# Fitting an antibody Fv to a streptococcal DUF4440 protein

A surface that mixes charged and greasy side chains poses a double problem: a binder must cover the nonpolar patches without stripping water from charges it cannot pair. The DUF4440 domain-containing protein from Streptococcus presented such a site, built largely from β-strands. All structures and binding effects described here were computed, and none was tested experimentally.

Target: MTDTENIIALQAEIWDNILARNTKRLREIYPQDHLFRHVDGYYQILDEYLSTLASGTFRYYTYEPVKETVTFVDDSHAILHSRAKSDARIYGMHKVWRIDFKLGFKKVGGRWVPANEDEVGL

Starting Fv: VH: QVELVQSGAEVKKPGESLKISCKGSGYTFGDYFDGWVRQAPGKGLEWMGIIDLEDSDARYSPSFQGQVTISADKSISTAYLQWSSLKASDTAMYYCARVNFGTGDSAFRYWGQGTLVTVSS VL: DIALTQPASVSGSPGQSITISCTGTSSDVIGSKLLSWYQQHPGKAPKLMIYEVSKRASGVSNRFSGSKSGNTASLTISGLQAEDEADYYCSSKVGLSLIYVFGGGTKLTVL

Computed backbone of the complex, before any changes:
């Protein structure tokens, strides 16, 4: 599989675990120092983000990718521009949210993992 | 290009009802919420509330809860601010403003021109 | 209780740099990075200048910059010009909510 295909596959795995609220798997995927950006620009550290999912404060029911474009910063750093729809209850509102994010990825030991925004020039 | 056009100035008497509007255009991908902001003569900006145009689901500042009604008609891309019984203290400029949450943005990037409401006997 | 406090007024001369402060009642308001600055000329709608503490809105001069330290955000205007004379408001969205707050506003006078 190409690097692009591996990054898109990782994004899909991440969302499968968000929908399942599988915080154990999400903790394995993300570096411990990862900062999560919400649709309003609010950042959470890993422990806070996983707690928000586990408590059901934010709850995601579906994920539908609309457009995904990967741009490489170098051989080991990439940006995924992801447009997606998610049926979610967040901010106290249950609706289909239209999410449009730029997400960082880095290659470590031959495998792609999430990267913080500052690691990819975001 | 997102554009917000508000209804015209209003001169009313105390006790009258009023509904003012904010019509948006130029939508792109995202979740658009319209906020209402009050500015009394010579005073600062006050956030009144925000509404999701899609679901007509509103949230209010504690200071304005129960004082006004915020509503929407998504079929004509319009948000409304409504009083059942105006007071002289409701005299102010009223702005609508828009945020697109879908892009990781919570700032009011787009503003209407304002609607001046004057309430006097 | 969530509030943003600004000085009522600041002044400066053309070419100087000035700073307008915005202090929150808690670090959650400022520390969330959801703080914005708006410029308002008399009789006009507010205009977004700075969002996410330090990011300039499209078309805004690089003479405008934003920063924060602790519970205080700052808007700095360098190379002050007569056209910068306006009211300036900070605003923040609170945490995982849909609640916004505006500061009381600061009148900038260019002398």
């Amino acid at each position: 599989m190409t690097d692009t295909e591996n990054i898109i596959a990782l994004q899909a795995e991440i969302w499968d675990n968000i929908l399942a609220r599988n915080t154990k798997r999400l903790r394995e995927i993300y570096p411990q120092d990862h900062l999560f950006r919400h649709v309003d620009g609010y950042y959470q550290i890993l422990d806070e983000y996983l707690s928000t999912l586990a408590s059901g404060t934010f709850r995601y029911y579906t994920y539908e990718p609309v457009k995904e474009t990967v741009t490489f910063v170098d051989d080991s750093h990439a940006i995924l521009h992801s447009r997606a729809k998610s049926d979610a209850r967040i901010y106290g509102m249950h609706k289909v949210w239209r999410i449009d994010f730029k997400l960082g990825f880095k290659k470590v030991g031959g495998r792609w993992v999430p990267a913080n925004e500052d690691e990819v020039g975001l | 290009q997102v554009e917000l056009v508000q209804s015209g100035a209003e001169v009313k008497k105390p006790g009258e009802s009023l509904k003012i509007s904010c019509k948006g255009s130029g939508y792109t991908f995202g979740d658009y919420f319209d906020g209402w902001v009050r500015q009394a003569p010579g005073k600062g900006l006050e956030w009144m509330g925000i509404i999701d145009l899609e679901d007509s689901d509103a949230r209010y500042s504690p200071s304005f809860q129960g004082q006004v009604t915020i509503s929407a008609d998504k079929s004509i891309s319009t948000a409304y601010l409504q009083w059942s019984s105006l007071k002289a203290s409701d005299t102010a400029m009223y702005y609508c403003a828009r945020v697109n949450f879908g892009t990781g943005d919570s700032a009011f990037r787009y503003w209407g021109q304002g609607t001046l409401v004057t309430v006097s006997s | 209780d969530i509030a943003l406090t600004q000085p009522a007024s600041v002044s400066g001369s053309p070419g100087q740099s000035i700073t307008i402060s915005c202090t929150g009642t808690s670090s959650d308001v400022i520390g969330s990075k959801l703080l914005s600055w708006y410029q308002q000329h008399p009789g006009k709608a507010p205009k977004l200048m700075i969002y996410e503490v330090s990011k300039r809105a499209s078309g805004v001069s690089n003479r405008f910059s934003g920063s924060k330290s602790g519970n205080t955000a700052s808007l700095t205007i360098s190379g002050l010009q007569a056209e910068d004379e306006a009211d300036y408001y900070c605003s923040s969205k609170v945490g995982l909510s849909l609640i916004y707050v505006f500061g009381g506003g600061t009148k900038l006078t260019v002398l």

Numbering is sequential along each chain. Binder residues carry VH or VL, and unprefixed residues belong to the target.

Initially, CDR-H1 lay against R83, K95, W97 and R98, while CDR-H2 covered M93 and K95. CDR-H3 made backbone hydrogen bonds to V39 and D100, and VL gathered around D40 and Y42. Each candidate was built from the best design so far, called the working design, and compared with it.

## 1. VH T28D + D57L

VH T28D + D57L gave a better predicted binder, which became the working design. VH T28 had lacked a steady partner, whereas aspartate formed a salt bridge with R83. In CDR-H2, leucine kept the contact with M93 and added K95, whose long hydrocarbon stem can accept nonpolar packing. Either mutation could have supplied the gain.

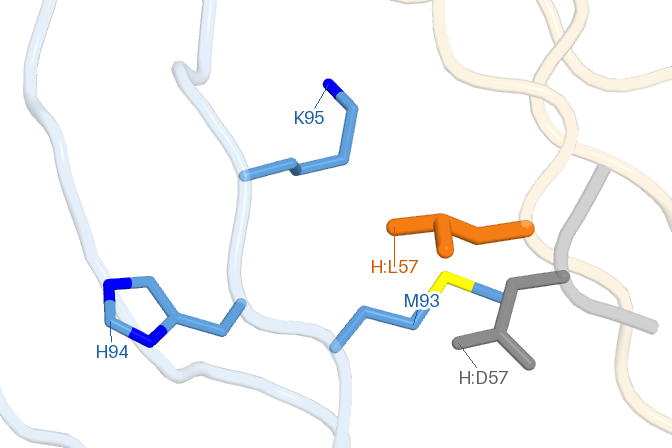
VH D57L is shown with the old side chain gray, the new one orange, and target M93, H94 and K95 blue. Only one of the repeated predictions is pictured each time, with dashes for its possible hydrogen bonds; the text goes by what most predictions agree on, which may be fewer bonds.

## 2. VH F29G

With VH F29G, predicted binding was weaker. The phenyl ring had rested against R83, R98 and D100, but glycine held no lasting contact. The neighboring VH D28 salt bridge and two contacts with W97 also disappeared, suggesting that the ring helped position CDR-H1.

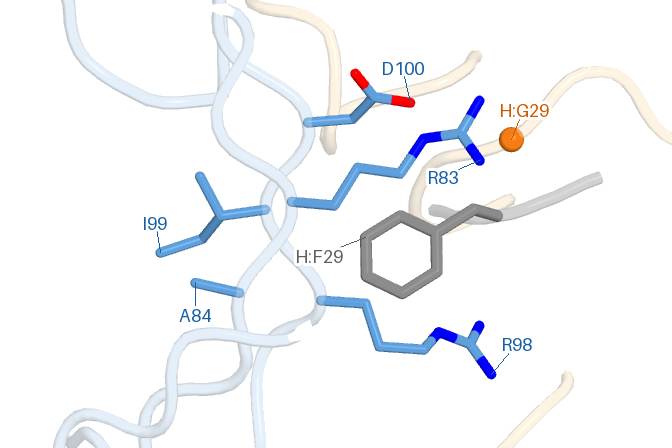
VH F29G is shown with target R83, R98 and D100.

## 3. VH L57D + A58T

VH L57D + A58T came out behind in the prediction. The restored aspartate touched M93 but no longer K95, while VH position 58 only grazed M93 with either side chain. Lost lysine packing was a plausible cost, although the threonine's effect could not be separated.

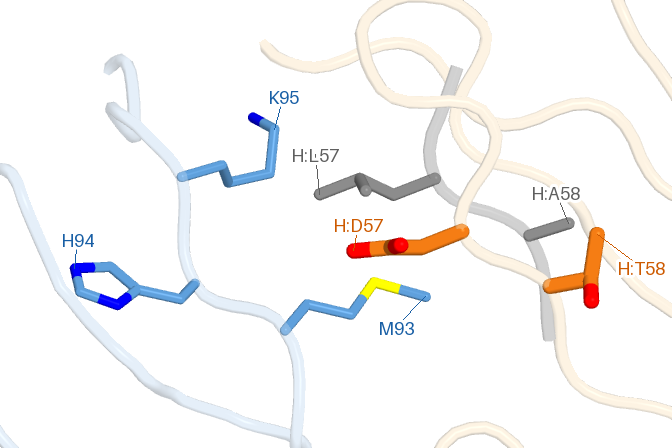
VH L57D + A58T appears beside target M93, H94 and K95.

## 4. VH F33W

VH F33W left predicted binding about the same and was not kept. The larger ring retained M93 and W97 and reached K95, but VH D31 and VH F101 both lost contact with W97. These changes may have offset one another.

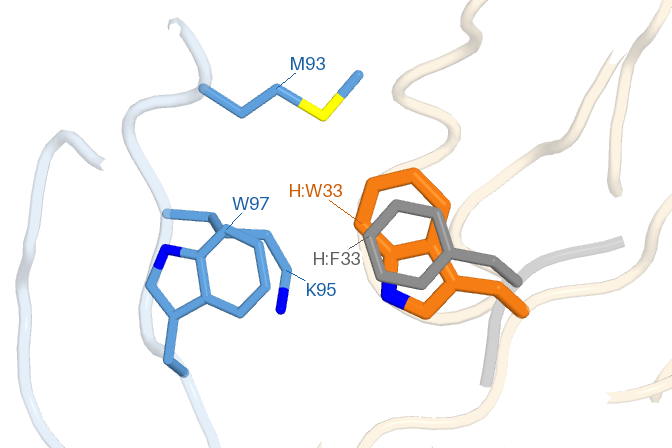
VH F33W is shown with target M93, K95 and W97.

## 5. VH F29D

VH F29D was inferior by the score. An acid might seem suited to a place between R83 and R98, yet aspartate merely brushed R98. The ring's packing was gone, as were the salt bridges from VH D28 to R83 and VH E54 to R98. Complementary charge apparently could not replace fit.

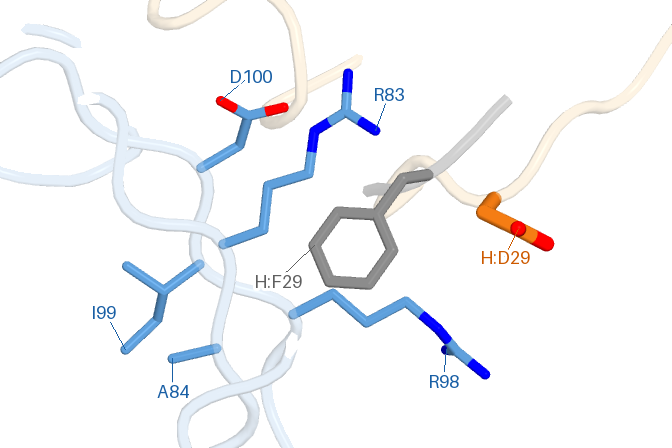
VH F29D appears with target R83, R98 and D100.

## 6. VH G102H

VH G102H produced a far poorer predicted binder. This CDR-H3 glycine had hydrogen-bonded to D100, backbone to backbone. Histidine found no stable partner, and CDR-H1 lost contacts with R83 and R98. Glycine probably allowed a close approach or loop shape that histidine could not.

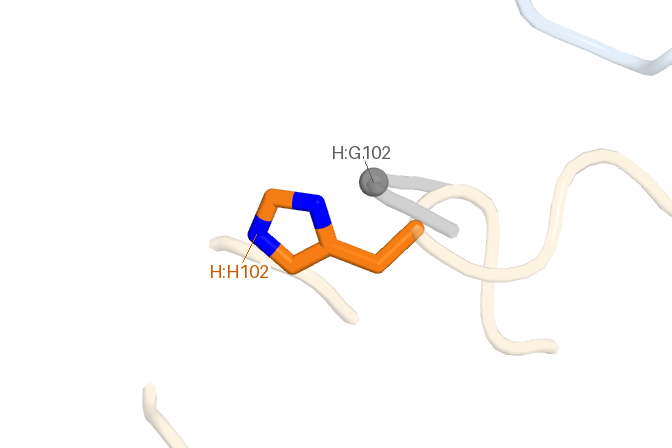
VH G102H is shown with the old binder superimposed on the new pose.

## 7. VH F29Y + D52W + L57F + F101E

Predicted binding was much weaker with VH F29Y + D52W + L57F + F101E. Tyrosine preserved the ring's packing and added a hydrogen bond to the A84 backbone. However, tryptophan removed a salt bridge to K95, VH F57 no longer reached that lysine, and glutamate gave up the packing of VH F101 against D40 and W97. Poorer pairing of K95 and an acid near D40 were both possible causes.

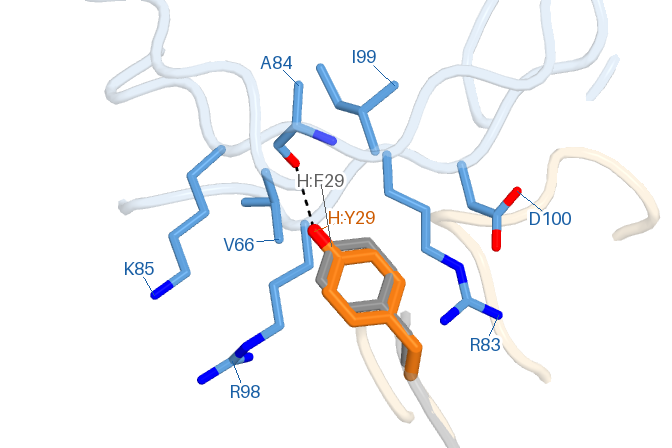
VH F29Y is shown among target V66, R83, A84, R98 and D100.

## 8. VL L96V

VL L96V was a poorer predicted binder. The CDR-L3 leucine had nestled against Y42 and F58, whereas valine only skimmed Y91. Both side chains are hydrophobic, so valine's shorter reach was the likely problem.

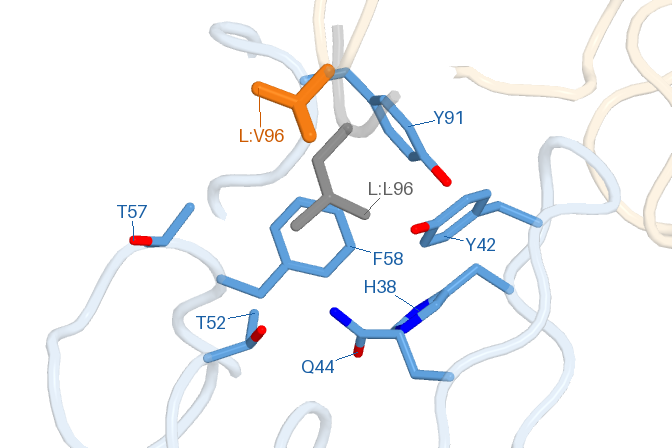
VL L96V appears with target H38, Y42, F58 and Y91.

## 9. VL L34Q

VL L34Q came out ahead in the prediction and joined the working design. This CDR-L1 position stayed against G41 and Y42 but stopped packing against D40. Nearby, VL L96 gained H38 and Y91, and the VL S97 backbone hydrogen-bonded to D40, although some VH contacts were lost. A polar amide may have suited this acidic loop and let CDR-L3 settle closer.

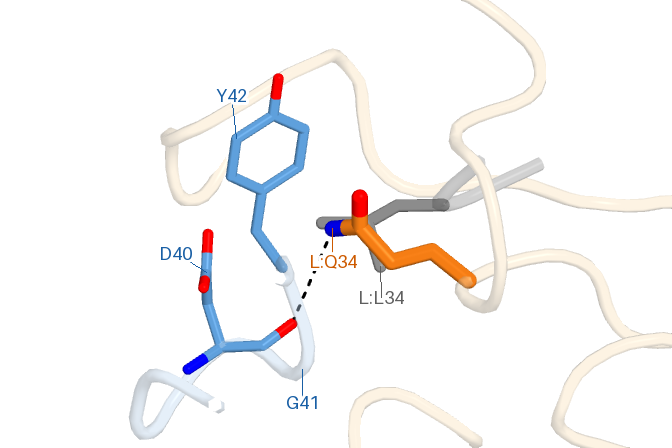
VL L34Q is shown beside target D40, G41 and Y42.

## 10. VH D55L + L57D + D105Q + VL S32N

VH D55L + L57D + D105Q + VL S32N was superior by the score, and all four mutations were carried forward. VH L55 gave up the aspartate's salt bridge to K95 but lay across both M93 and K95, while VH E54 gained a salt bridge to that lysine. VH D57 kept only M93, so the leucine had effectively moved along CDR-H2. VH Q105 remained peripheral, and VL N32 turned a glancing contact with Y43 into packing. No mutation could be credited alone.

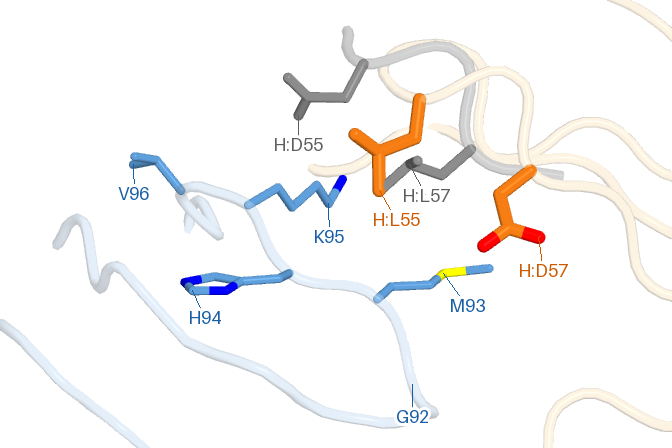
VH D55L + L57D appears with target M93, H94 and K95.

## 11. VH F29S + G104D

VH F29S + G104D came out roughly level in the prediction, leaving the working design unchanged. Serine surrendered the ring's contacts with V66, R83, K85 and R98 but hydrogen-bonded to D100. VH D104 preserved the backbone bond to R37, and neighboring CDR-H3 residues added backbone bonds to V39 and R37. These polar gains may have compensated for the missing ring.

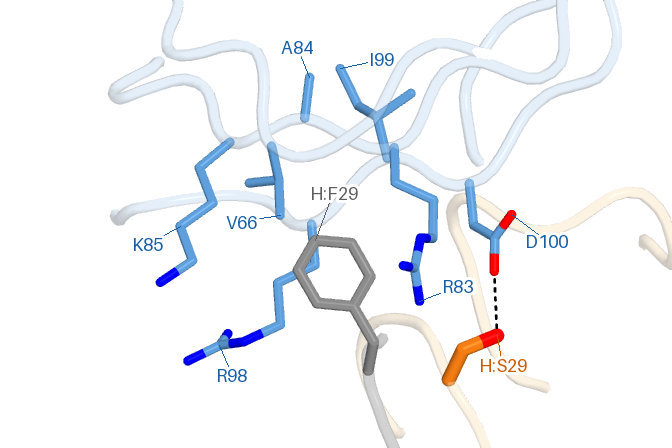
VH F29S is shown with target V66, R83, K85, R98 and D100.

## 12. VH F29Y + F33E + F101I + G104W

VH F29Y + F33E + F101I + G104W fell far behind in the prediction. Tyrosine scarcely reached R83, and glutamate abandoned the nonpolar M93 and W97. Isoleucine met R98 instead of V39 and D40, while tryptophan lay against K102 without the backbone bond to R37. Such widespread changes suggested that the whole Fv had shifted.

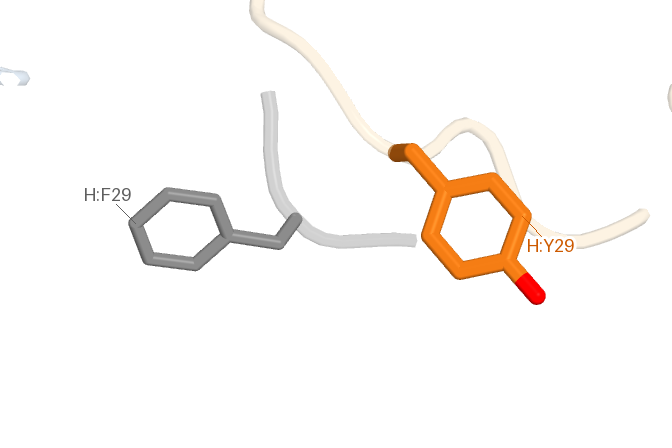
VH F29Y is shown with the old binder overlaid on the new pose.

## 13. VH F29D + G30D + G104Y + VL N32S

VH F29D + G30D + G104Y + VL N32S was markedly inferior by the score. Both aspartates made backbone hydrogen bonds to R98, and VL S32 bonded to the Y43 backbone. Against this, the VH F29 packing vanished, VH Y104 lost the bond to R37, and VH E54 lost its salt bridges to K95 and R98. The losses seemingly outweighed the new bonds.

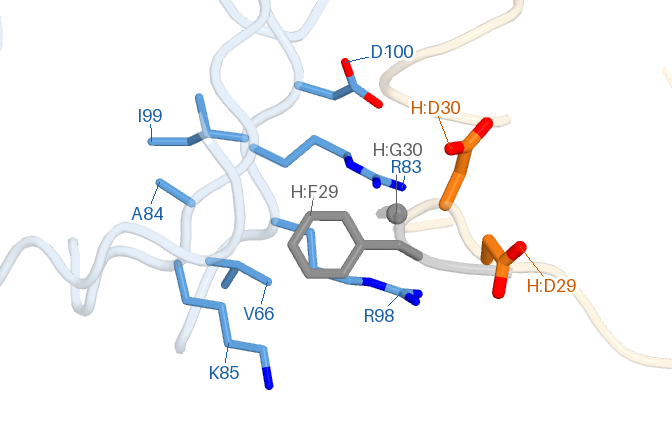
VH F29D + G30D appears with target R83, K85, R98 and D100.

## 14. VH T103N + S106R + VL Q34L + K55L

Predicted binding weakened with VH T103N + S106R + VL Q34L + K55L. VH position 103 stayed marginal. Replacing VL K55 removed a positive charge near R37, but VH R106 introduced another, and VH G104 lost its bond to R37. VL L34 also lacked the hydrogen bond that glutamine had by then formed with the D40 backbone. Repulsion and lost bonds could both have contributed.

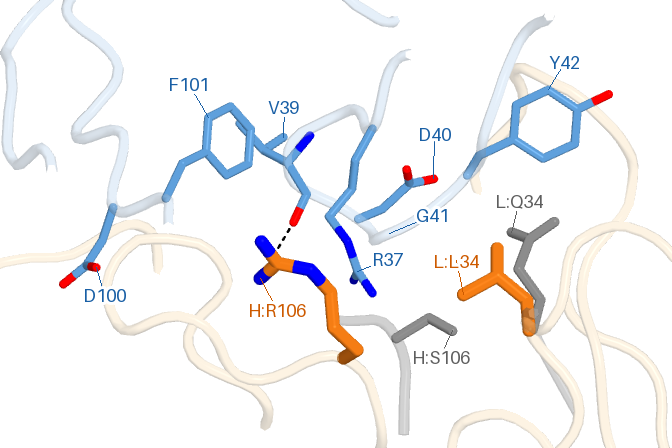
VL Q34L and VH S106R are shown with target R37, D40, G41 and Y42.

## The final design

Candidate 10 was the best overall and a far better predicted binder than the starting Fv. It carried VH T28D + D55L + D105Q and VL S32N + L34Q, with VH position 57 back at its original aspartate.

Final Fv: VH: QVELVQSGAEVKKPGESLKISCKGSGYDFGDYFDGWVRQAPGKGLEWMGIIDLELSDARYSPSFQGQVTISADKSISTAYLQWSSLKASDTAMYYCARVNFGTGQSAFRYWGQGTLVTVSS VL: DIALTQPASVSGSPGQSITISCTGTSSDVIGNKQLSWYQQHPGKAPKLMIYEVSKRASGVSNRFSGSKSGNTASLTISGLQAEDEADYYCSSKVGLSLIYVFGGGTKLTVL

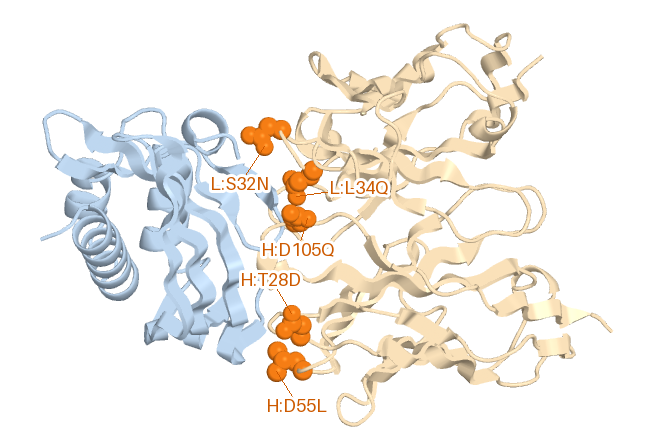
The final complex is shown with the target pale blue, the binder pale orange, and side chains that differ from the start as orange spheres.

## What this target wanted

Around R83, K95 and R98, the predictions favored acids combined with nonpolar packing. VH D28, D31, D52 and E54 supplied salt bridges, while VH F29 lay against the arginines. An aromatic at VH position 33 covered M93 and W97, and a leucine at VH position 55 or 57 spanned M93 and K95. In CDR-H3, the models favored glycine at VH position 102 and an intact backbone bond from VH position 104 to R37, which glycine and aspartate both provided.

Around D40 and Y42, the preferred arrangement paired polar VL Q34 and basic VL K93 with the hydrophobic reach of VL L96.

The predictions disfavored glycine or aspartate at VH position 29, histidine at VH position 102, and valine at VL position 96. Large aromatics at VH position 104, glutamate in place of interface phenylalanines, and arginine near R37 also looked unfavorable, although each was tested only alongside other mutations.